# Designing a minibinder against azurin

The target is azurin from Pseudomonadota.

Target sequence: MFNQQRKSIQRIIASSLLSGAITLLPQFALAADGCDIVIEATDAMTFSSKEIAVKKSCKAFNITLKHVGKLGKNIMGHNLVIAKEADQKAVLEDGSKAGTANEYLKPNDTRVVAYTKLIGGGEQAATQLTLAKLDTKANYVFFCSFPGHAFMMKGVVKFI

Starting binder: MSEEFEELLKTDEEAREFYRYMQEKLERFKKEGEDVSPEEVAEFNEYMEDFVDRMEKEKGYFQ

Here is the predicted structure of the unmutated complex.
Amino acid sequence: MFNQQRKSIQRIIASSLLSGAITLLPQFALAADGCDIVIEATDAMTFSSKEIAVKKSCKAFNITLKHVGKLGKNIMGHNLVIAKEADQKAVLEDGSKAGTANEYLKPNDTRVVAYTKLIGGGEQAATQLTLAKLDTKANYVFFCSFPGHAFMMKGVVKFI
Amino acid sequence: MSEEFEELLKTDEEAREFYRYMQEKLERFKKEGEDVSPEEVAEFNEYMEDFVDRMEKEKGYFQ
Repeated sequence: MFNQQRKSIQRIIASSLLSGAITLLPQFALAADGCDIVIEATDAMTFSSKEIAVKKSCKAFNITLKHVGKLGKNIMGHNLVIAKEADQKAVLEDGSKAGTANEYLKPNDTRVVAYTKLIGGGEQAATQLTLAKLDTKANYVFFCSFPGHAFMMKGVVKFI
Repeated sequence: MSEEFEELLKTDEEAREFYRYMQEKLERFKKEGEDVSPEEVAEFNEYMEDFVDRMEKEKGYFQ
């Protein structure tokens, strides 16, 4: 069945929770084929992985960030930001200048290819990496842009 | 923890001292919970940023 263009609102409200379909997600988020990952972030200022392995066959790759700690966003806030390694420092500097009002990311920073909102303990957020927009020969990293976190909260994105 | 910081902890005493202080502070924040003042948060954030800045500028880390 088609059902993806009936009006996005109805699809959401159809609360296919009941009908179970297929479901829930934006059609790009239904990736049960290895195009998704869950990354945990902690009160110890860590990500659960040093690497995100992205299959080149994924048109979109879904990332869920879960903050498994207890500390609030103002103390131990985390996001997950993806940019070229060569751009990371400038993204961080501009994010710090953008301040809390912009969740430590420069608005519309074209160097950022995916990012989650900033979250605190017990929360989660998601983002999607669209592979068509990337140079898969470049070195990409993921990091937290909360001031002072990236030196511990950084890993590599690999295309496999 | 990033690979660069893991390696730094093996070889740099200032980084180890910083990491111990950071962990001690975070444990206190977890015990205080919502009673952590904005001033305490600002001081901690400045401490983190100062450490990173010093390591970058004085020792060439985190480039």

Every structure and effect described here comes from comparing computed models, and none has been measured.

## The binder's two ends

The first design carries F62V, which is predicted to diminish binding sharply. In the starting binder, F62 lies in the C-terminal loop and rests against azurin's F151. With valine there, the complex cannot be modelled reliably, so there are no new contacts to read. A small, branched side chain plausibly cannot replace the broad face of an aromatic ring. The starting binder remains the incumbent, the design on which the next mutations are made.

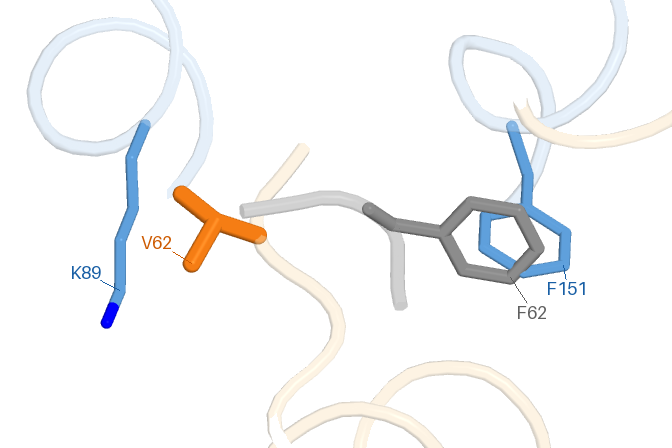
F62V near azurin's K89 and F151, with the old side chain in gray, the new one in orange and target residues in blue. In every panel, a dashed line is a polar contact in that particular model; the text counts only contacts that most of the models share.

Combining F5W in helix 1 with F29E in helix 2 is predicted to be severely damaging. The binder's F5 normally lies against azurin's F151 and M152, and its F29 against azurin's L71 and I75. Again no trustworthy arrangement emerges. One mutation adds bulk at a hydrophobic patch and the other brings a charge to one, so either could be responsible.

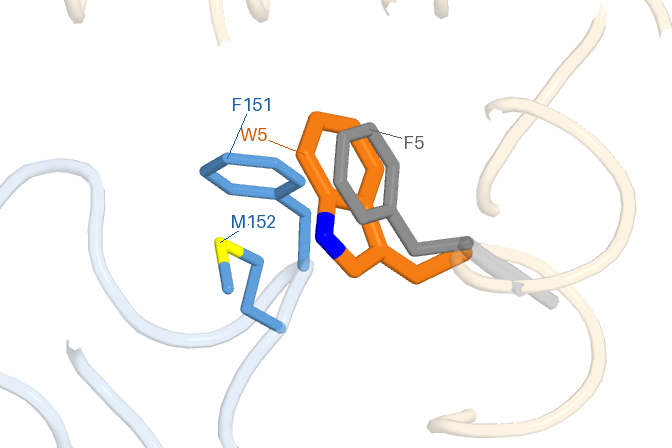
F5W with azurin's F151 and M152, the variant laid onto the earlier design's pose.

E6D, in helix 1, is predicted to weaken binding greatly. Both glutamate and aspartate form a salt bridge with azurin's K50, so the contacts do not explain the drop. Aspartate is shorter and less at home in a helix, which may matter even when the charge is preserved.

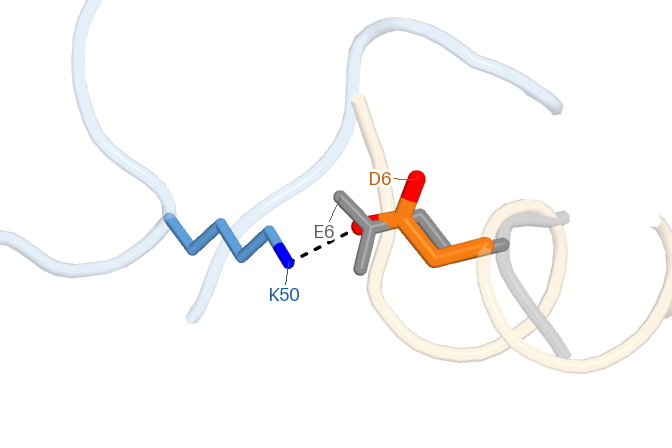
E6D beside azurin's K50.

## Helices 2 and 3 around azurin's D43, L71 and I75

For K30F, in helix 2, the prediction is a large loss of binding. The lysine lies along azurin's D43 and L71, whereas the phenylalanine leaves both and meets azurin's A44. A rigid, bulky ring may not fit where a slender, flexible chain does. The incumbent is unchanged.

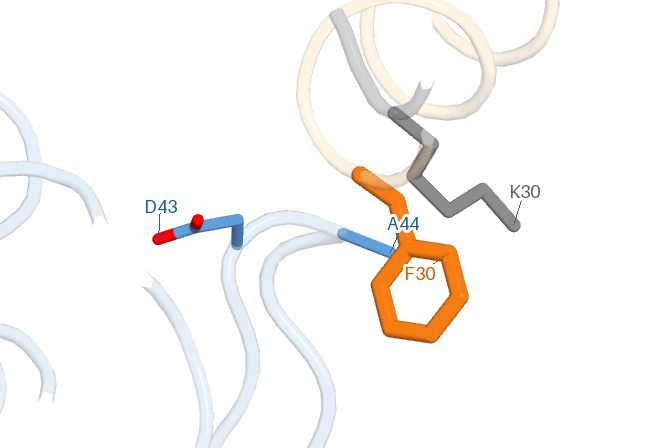
K30F with azurin's D43 and A44, the old binder laid onto the new pose.

V41I, in helix 3, is predicted to boost binding. Valine touches azurin's I75, and isoleucine keeps that contact while also reaching azurin's N74. The extra carbon seems to fill a little spare room in this version of the binder without changing the side chain's hydrophobic, branched character. This design becomes the incumbent.

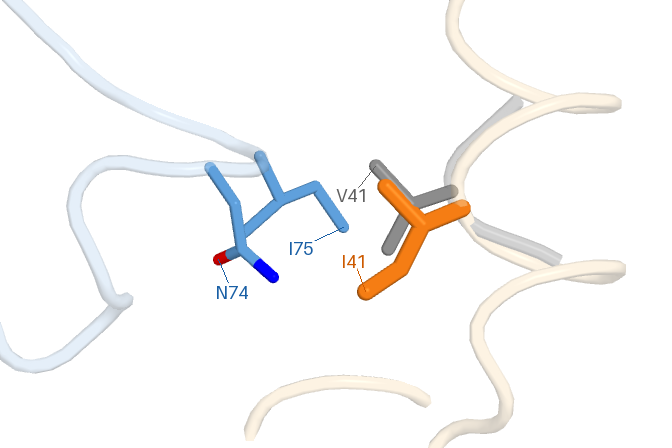
V41I against azurin's N74 and I75.

The next design pairs I41W with E49W, both in helix 3, and is predicted to be highly damaging. W41 gives up azurin's N74 and spreads across its L71, I75 and M76. W49 keeps the glutamate's contact with azurin's P147 and adds a hydrogen bond to that residue's backbone. Elsewhere, the binder's L26 and M48 reach azurin's A44 and G148, respectively, but its F29 loses azurin's I75 and its K30 loses L71.

The large rings may displace helix 2, although neither can be blamed alone. New contacts do not necessarily make a better interface, and the incumbent keeps I41 and E49.

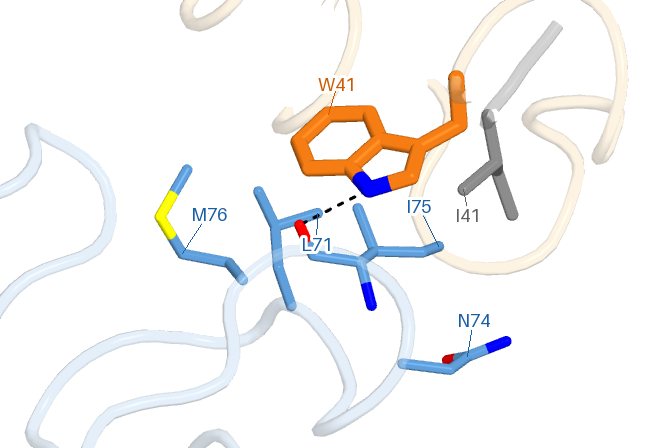
I41W among azurin's L71, N74, I75 and M76.

Shortening a helix 2 side chain with L26V is predicted to be advantageous. Leucine touches azurin's M76, while valine sits by azurin's D43. The binder's F44 now meets M76 and its F29 gains azurin's L71, though its M48 slips off azurin's F151. The smaller residue may let its aromatic neighbours settle more closely onto the target. L26V joins V41I in the incumbent.

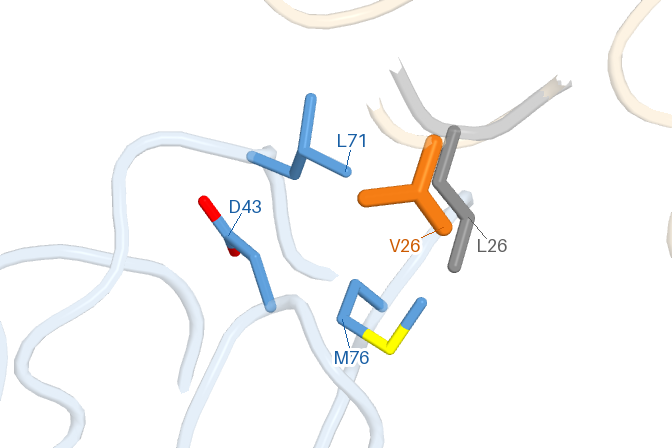
L26V near azurin's D43, L71 and M76.

## The N-terminal loop and the aromatic contacts

S2V, in the N-terminal loop, is predicted to diminish binding substantially. Besides touching azurin's M152, the serine makes a backbone-to-backbone hydrogen bond with it and also bonds to the backbone of azurin's F151. Valine touches azurin's K50 and M152, but the hydrogen bonds are gone. The binder's Y19 and F29 also lose contacts, and gains by its M22 and K30 do not compensate. A small polar residue probably holds this loop against the target's backbone in a way that valine cannot.

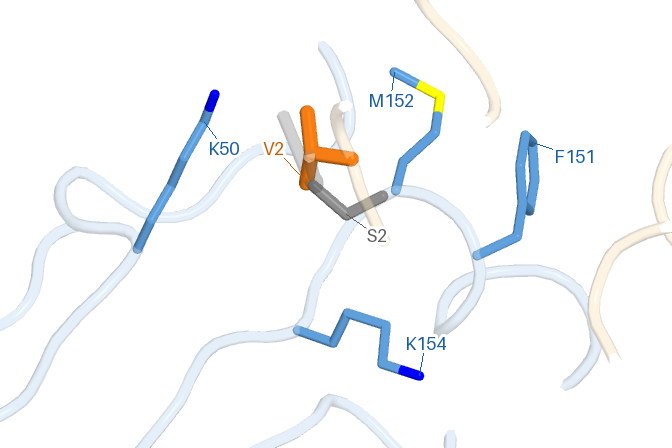
S2V with azurin's K50, F151, M152 and K154.

With F44L, in helix 3, binding is predicted to diminish. The phenylalanine covers azurin's I75 and M76, but leucine makes no lasting contact with the target. It is hydrophobic too, yet apparently lacks the reach, so the incumbent retains F44.

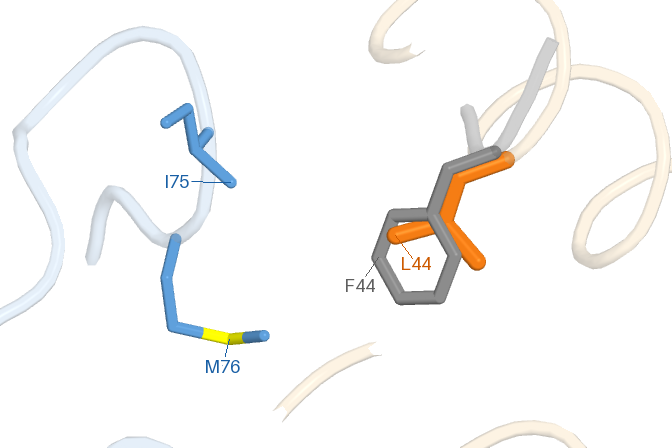
F44L beside azurin's I75 and M76.

F51H in helix 3, together with F62Y in the C-terminal loop, is predicted to be damaging. Both new rings still touch azurin's F151, as the phenylalanines did, and the binder's E56 even gains a salt bridge with azurin's K89. Each mutation puts polar atoms beside a nonpolar ring, where shedding water may be costly. Their separate effects are unknown, and neither is kept.

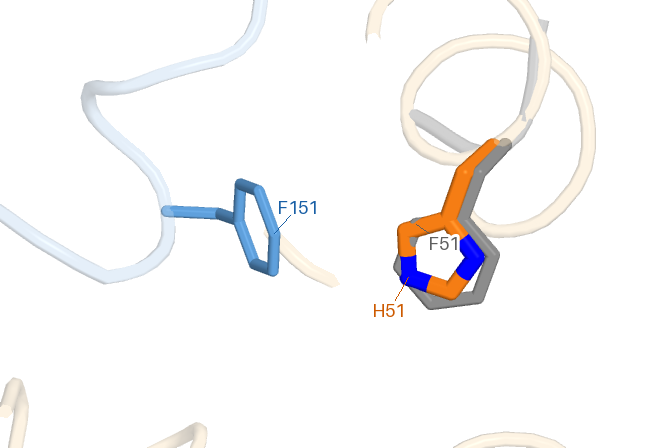
F51H beside azurin's F151.

Adding a hydroxyl in helix 1 through F5Y is predicted to reduce binding steeply. Tyrosine touches azurin's F151 and M152 just as phenylalanine does, but its surroundings rearrange. The binder's F18 moves from F151 to M152, its L8 reaches F151, and its Y19 and M22 both leave M152, with M22 meeting azurin's M45. This suggests a snug cluster with little room for an extra polar group.

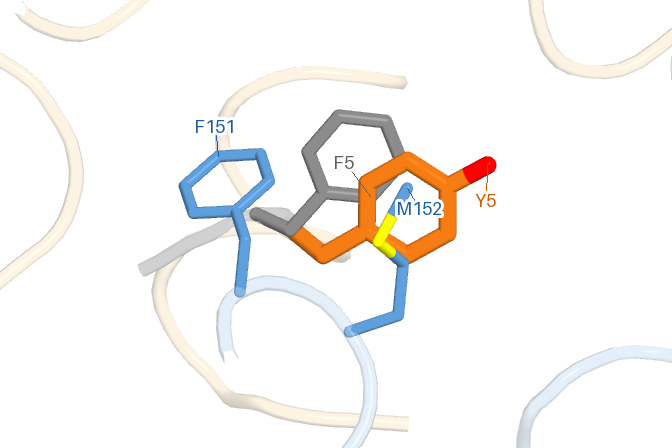
F5Y against azurin's F151 and M152.

At the N-terminus, M1R is predicted to be very damaging. The incumbent's methionine only brushes azurin's T46, F47, K50 and M152, while arginine rests against M152. These contacts hardly account for so large an effect, though extra positive charge near azurin's K50 could be unfavourable. The methionine stays.

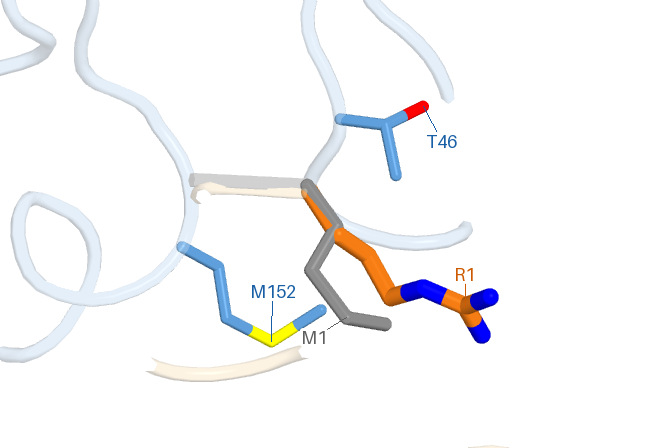
M1R near azurin's T46 and M152.

F5M is predicted to diminish binding by a wide margin. Methionine keeps the contacts with azurin's F151 and M152, and the binder's M1, K30 and M48 pick up interactions, so the contacts alone do not explain the result. Taken with F5Y and the design containing F5W, it suggests that this site needs the particular shape of phenylalanine's flat, nonpolar ring. F5 remains in the incumbent.

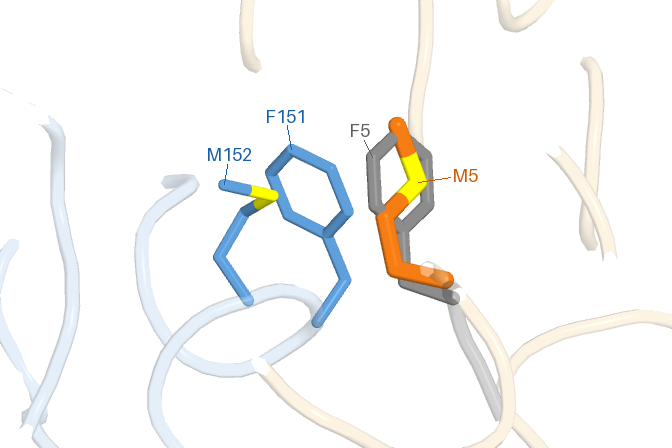
F5M against azurin's F151 and M152.

## Around azurin's D43–M45 loop

Together, Q23L in helix 2 and M48I in helix 3 are predicted to boost binding. The glutamine has no persistent partner on the target, whereas leucine reaches azurin's A44. Isoleucine preserves the methionine's contact with azurin's M45 and adds G148. The binder's Y19 gains a hydrogen bond to the backbone of azurin's A44, its M22 shifts from azurin's M152 to M45, and its K30 forms a salt bridge with azurin's D43, although its F29 loses azurin's L71.

These nonpolar side chains appear to seat the helices better around this loop, but the credit cannot be divided between them. Both enter the incumbent.

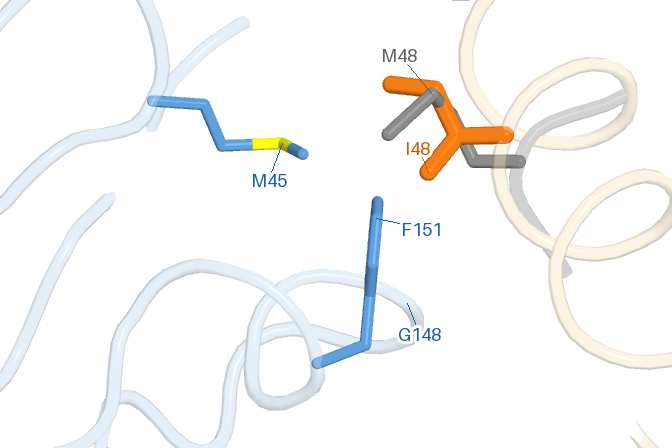
M48I near azurin's M45, G148 and F151.

Trimming K30 to alanine, K30A, is predicted to be tolerated, with binding about the same. The salt bridge to azurin's D43 disappears, and alanine merely grazes azurin's L71, which the lysine lay against. The charge pair evidently contributes little, perhaps because water competes for both partners. With nothing gained, the incumbent keeps its lysine.

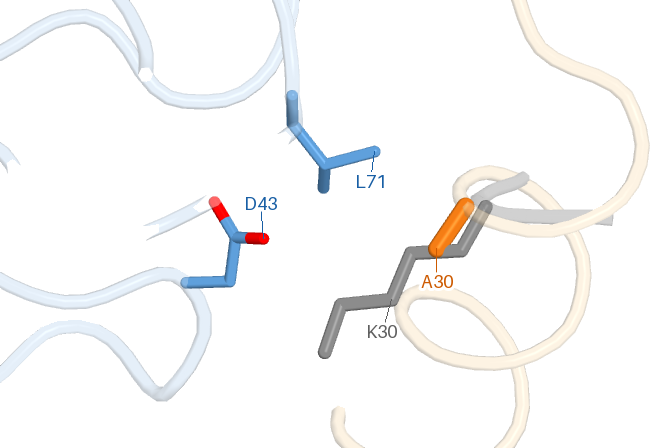
K30A near azurin's D43 and L71.

## Around azurin's F151 and M152

A design with M1T in the N-terminal loop and F51I in helix 3 is predicted to be strongly damaging. In the current incumbent, M1 lies against azurin's T46 and M152, but threonine touches azurin's K154 instead. I51 fails to hold the phenylalanine's contact with azurin's F151. The binder's S2 also loses its hydrogen bonds to the backbone of F151 and M152, as happened with S2V. Either mutation could be loosening this region, and neither is carried forward.

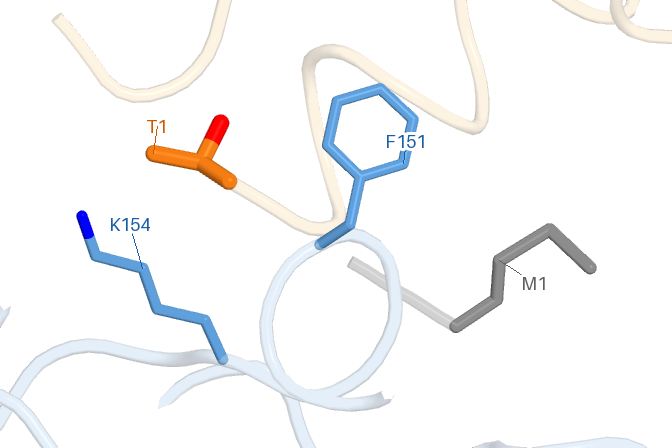
M1T with azurin's F151 and K154, the old binder laid onto the new pose.

## Contacts with azurin's D43, I75 and G148

Reversing a charge with K30E is predicted to leave binding essentially unchanged. Glutamate lies along azurin's D43 and L71 as lysine does, but the salt bridge gives way to a like charge close to D43. Since alanine is also tolerated and phenylalanine was not in the starting binder, avoiding a bulky ring seems to matter more here than charge. The incumbent stands.

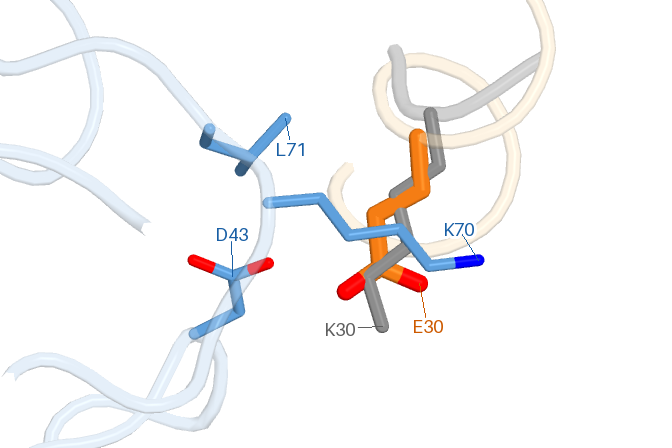
K30E near azurin's D43, K70 and L71.

The reversion I41V is predicted to be tolerated, making no clear difference. Valine keeps azurin's I75 and gives up N74, while the binder's V36 now also reaches I75. Isoleucine's earlier advantage may therefore depend on its surroundings, which have since changed at binder positions 23, 26 and 48. The incumbent retains I41.

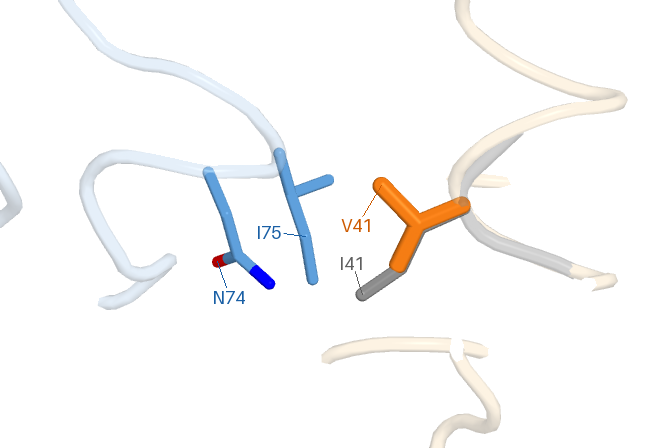
I41V beside azurin's N74 and I75.

V52L, in helix 3, is predicted to be neutral for binding. Valine touches azurin's G148 and F151, and leucine touches only F151. Either aliphatic side chain seems able to cover the ring adequately, and the valine stays.

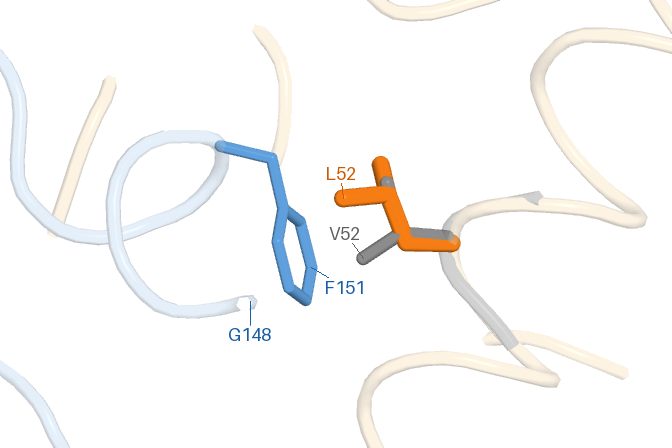
V52L near azurin's G148 and F151.

## What azurin wants from a binder

The best design overall carries Q23L, L26V, V41I and M48I. Its interface is modelled with confidence, and it is predicted to bind far better than the starting binder.

Final binder: MSEEFEELLKTDEEAREFYRYMLEKVERFKKEGEDVSPEEIAEFNEYIEDFVDRMEKEKGYFQ

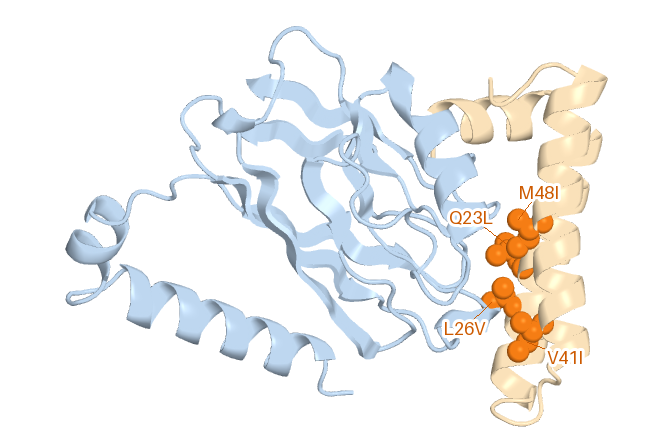
The whole final complex, with azurin in pale blue, the binder in pale orange and the side chains that differ from the start as orange spheres.

The predictions favor a nonpolar, largely aromatic enclosure for azurin's F151, supplied by the binder's F5, F18, F51, V52 and F62. Phenylalanine is preferred at position 5 and, on less direct evidence, at 51 and 62, while 52 accepts valine or leucine. At the binder's N-terminus, they favor methionine at 1, serine at 2 for hydrogen bonds to the backbone of azurin's F151 and M152, and glutamate at 6 opposite azurin's K50.

Across the rest of the site, the models favor well-fitted hydrophobic side chains. The binder's L23 and I48, tested only as a pair, cover azurin's A44, M45 and G148. Position 26 prefers valine to leucine, and F44 supplies the reach to azurin's I75 and M76. Beside I75, binder position 41 takes isoleucine or, in the final setting, valine. Charge at binder position 30 matters little.

The predictions argue against a bulky ring at binder position 30, polar additions around azurin's F151, smaller replacements for the contacting phenylalanines and anything that unseats the N-terminal loop. Every design that introduces tryptophan also fares badly, though always with another mutation present. The predicted gains come from modest aliphatic substitutions in helices 2 and 3 that leave the aromatic residues and the N-terminal hydrogen bonds in place.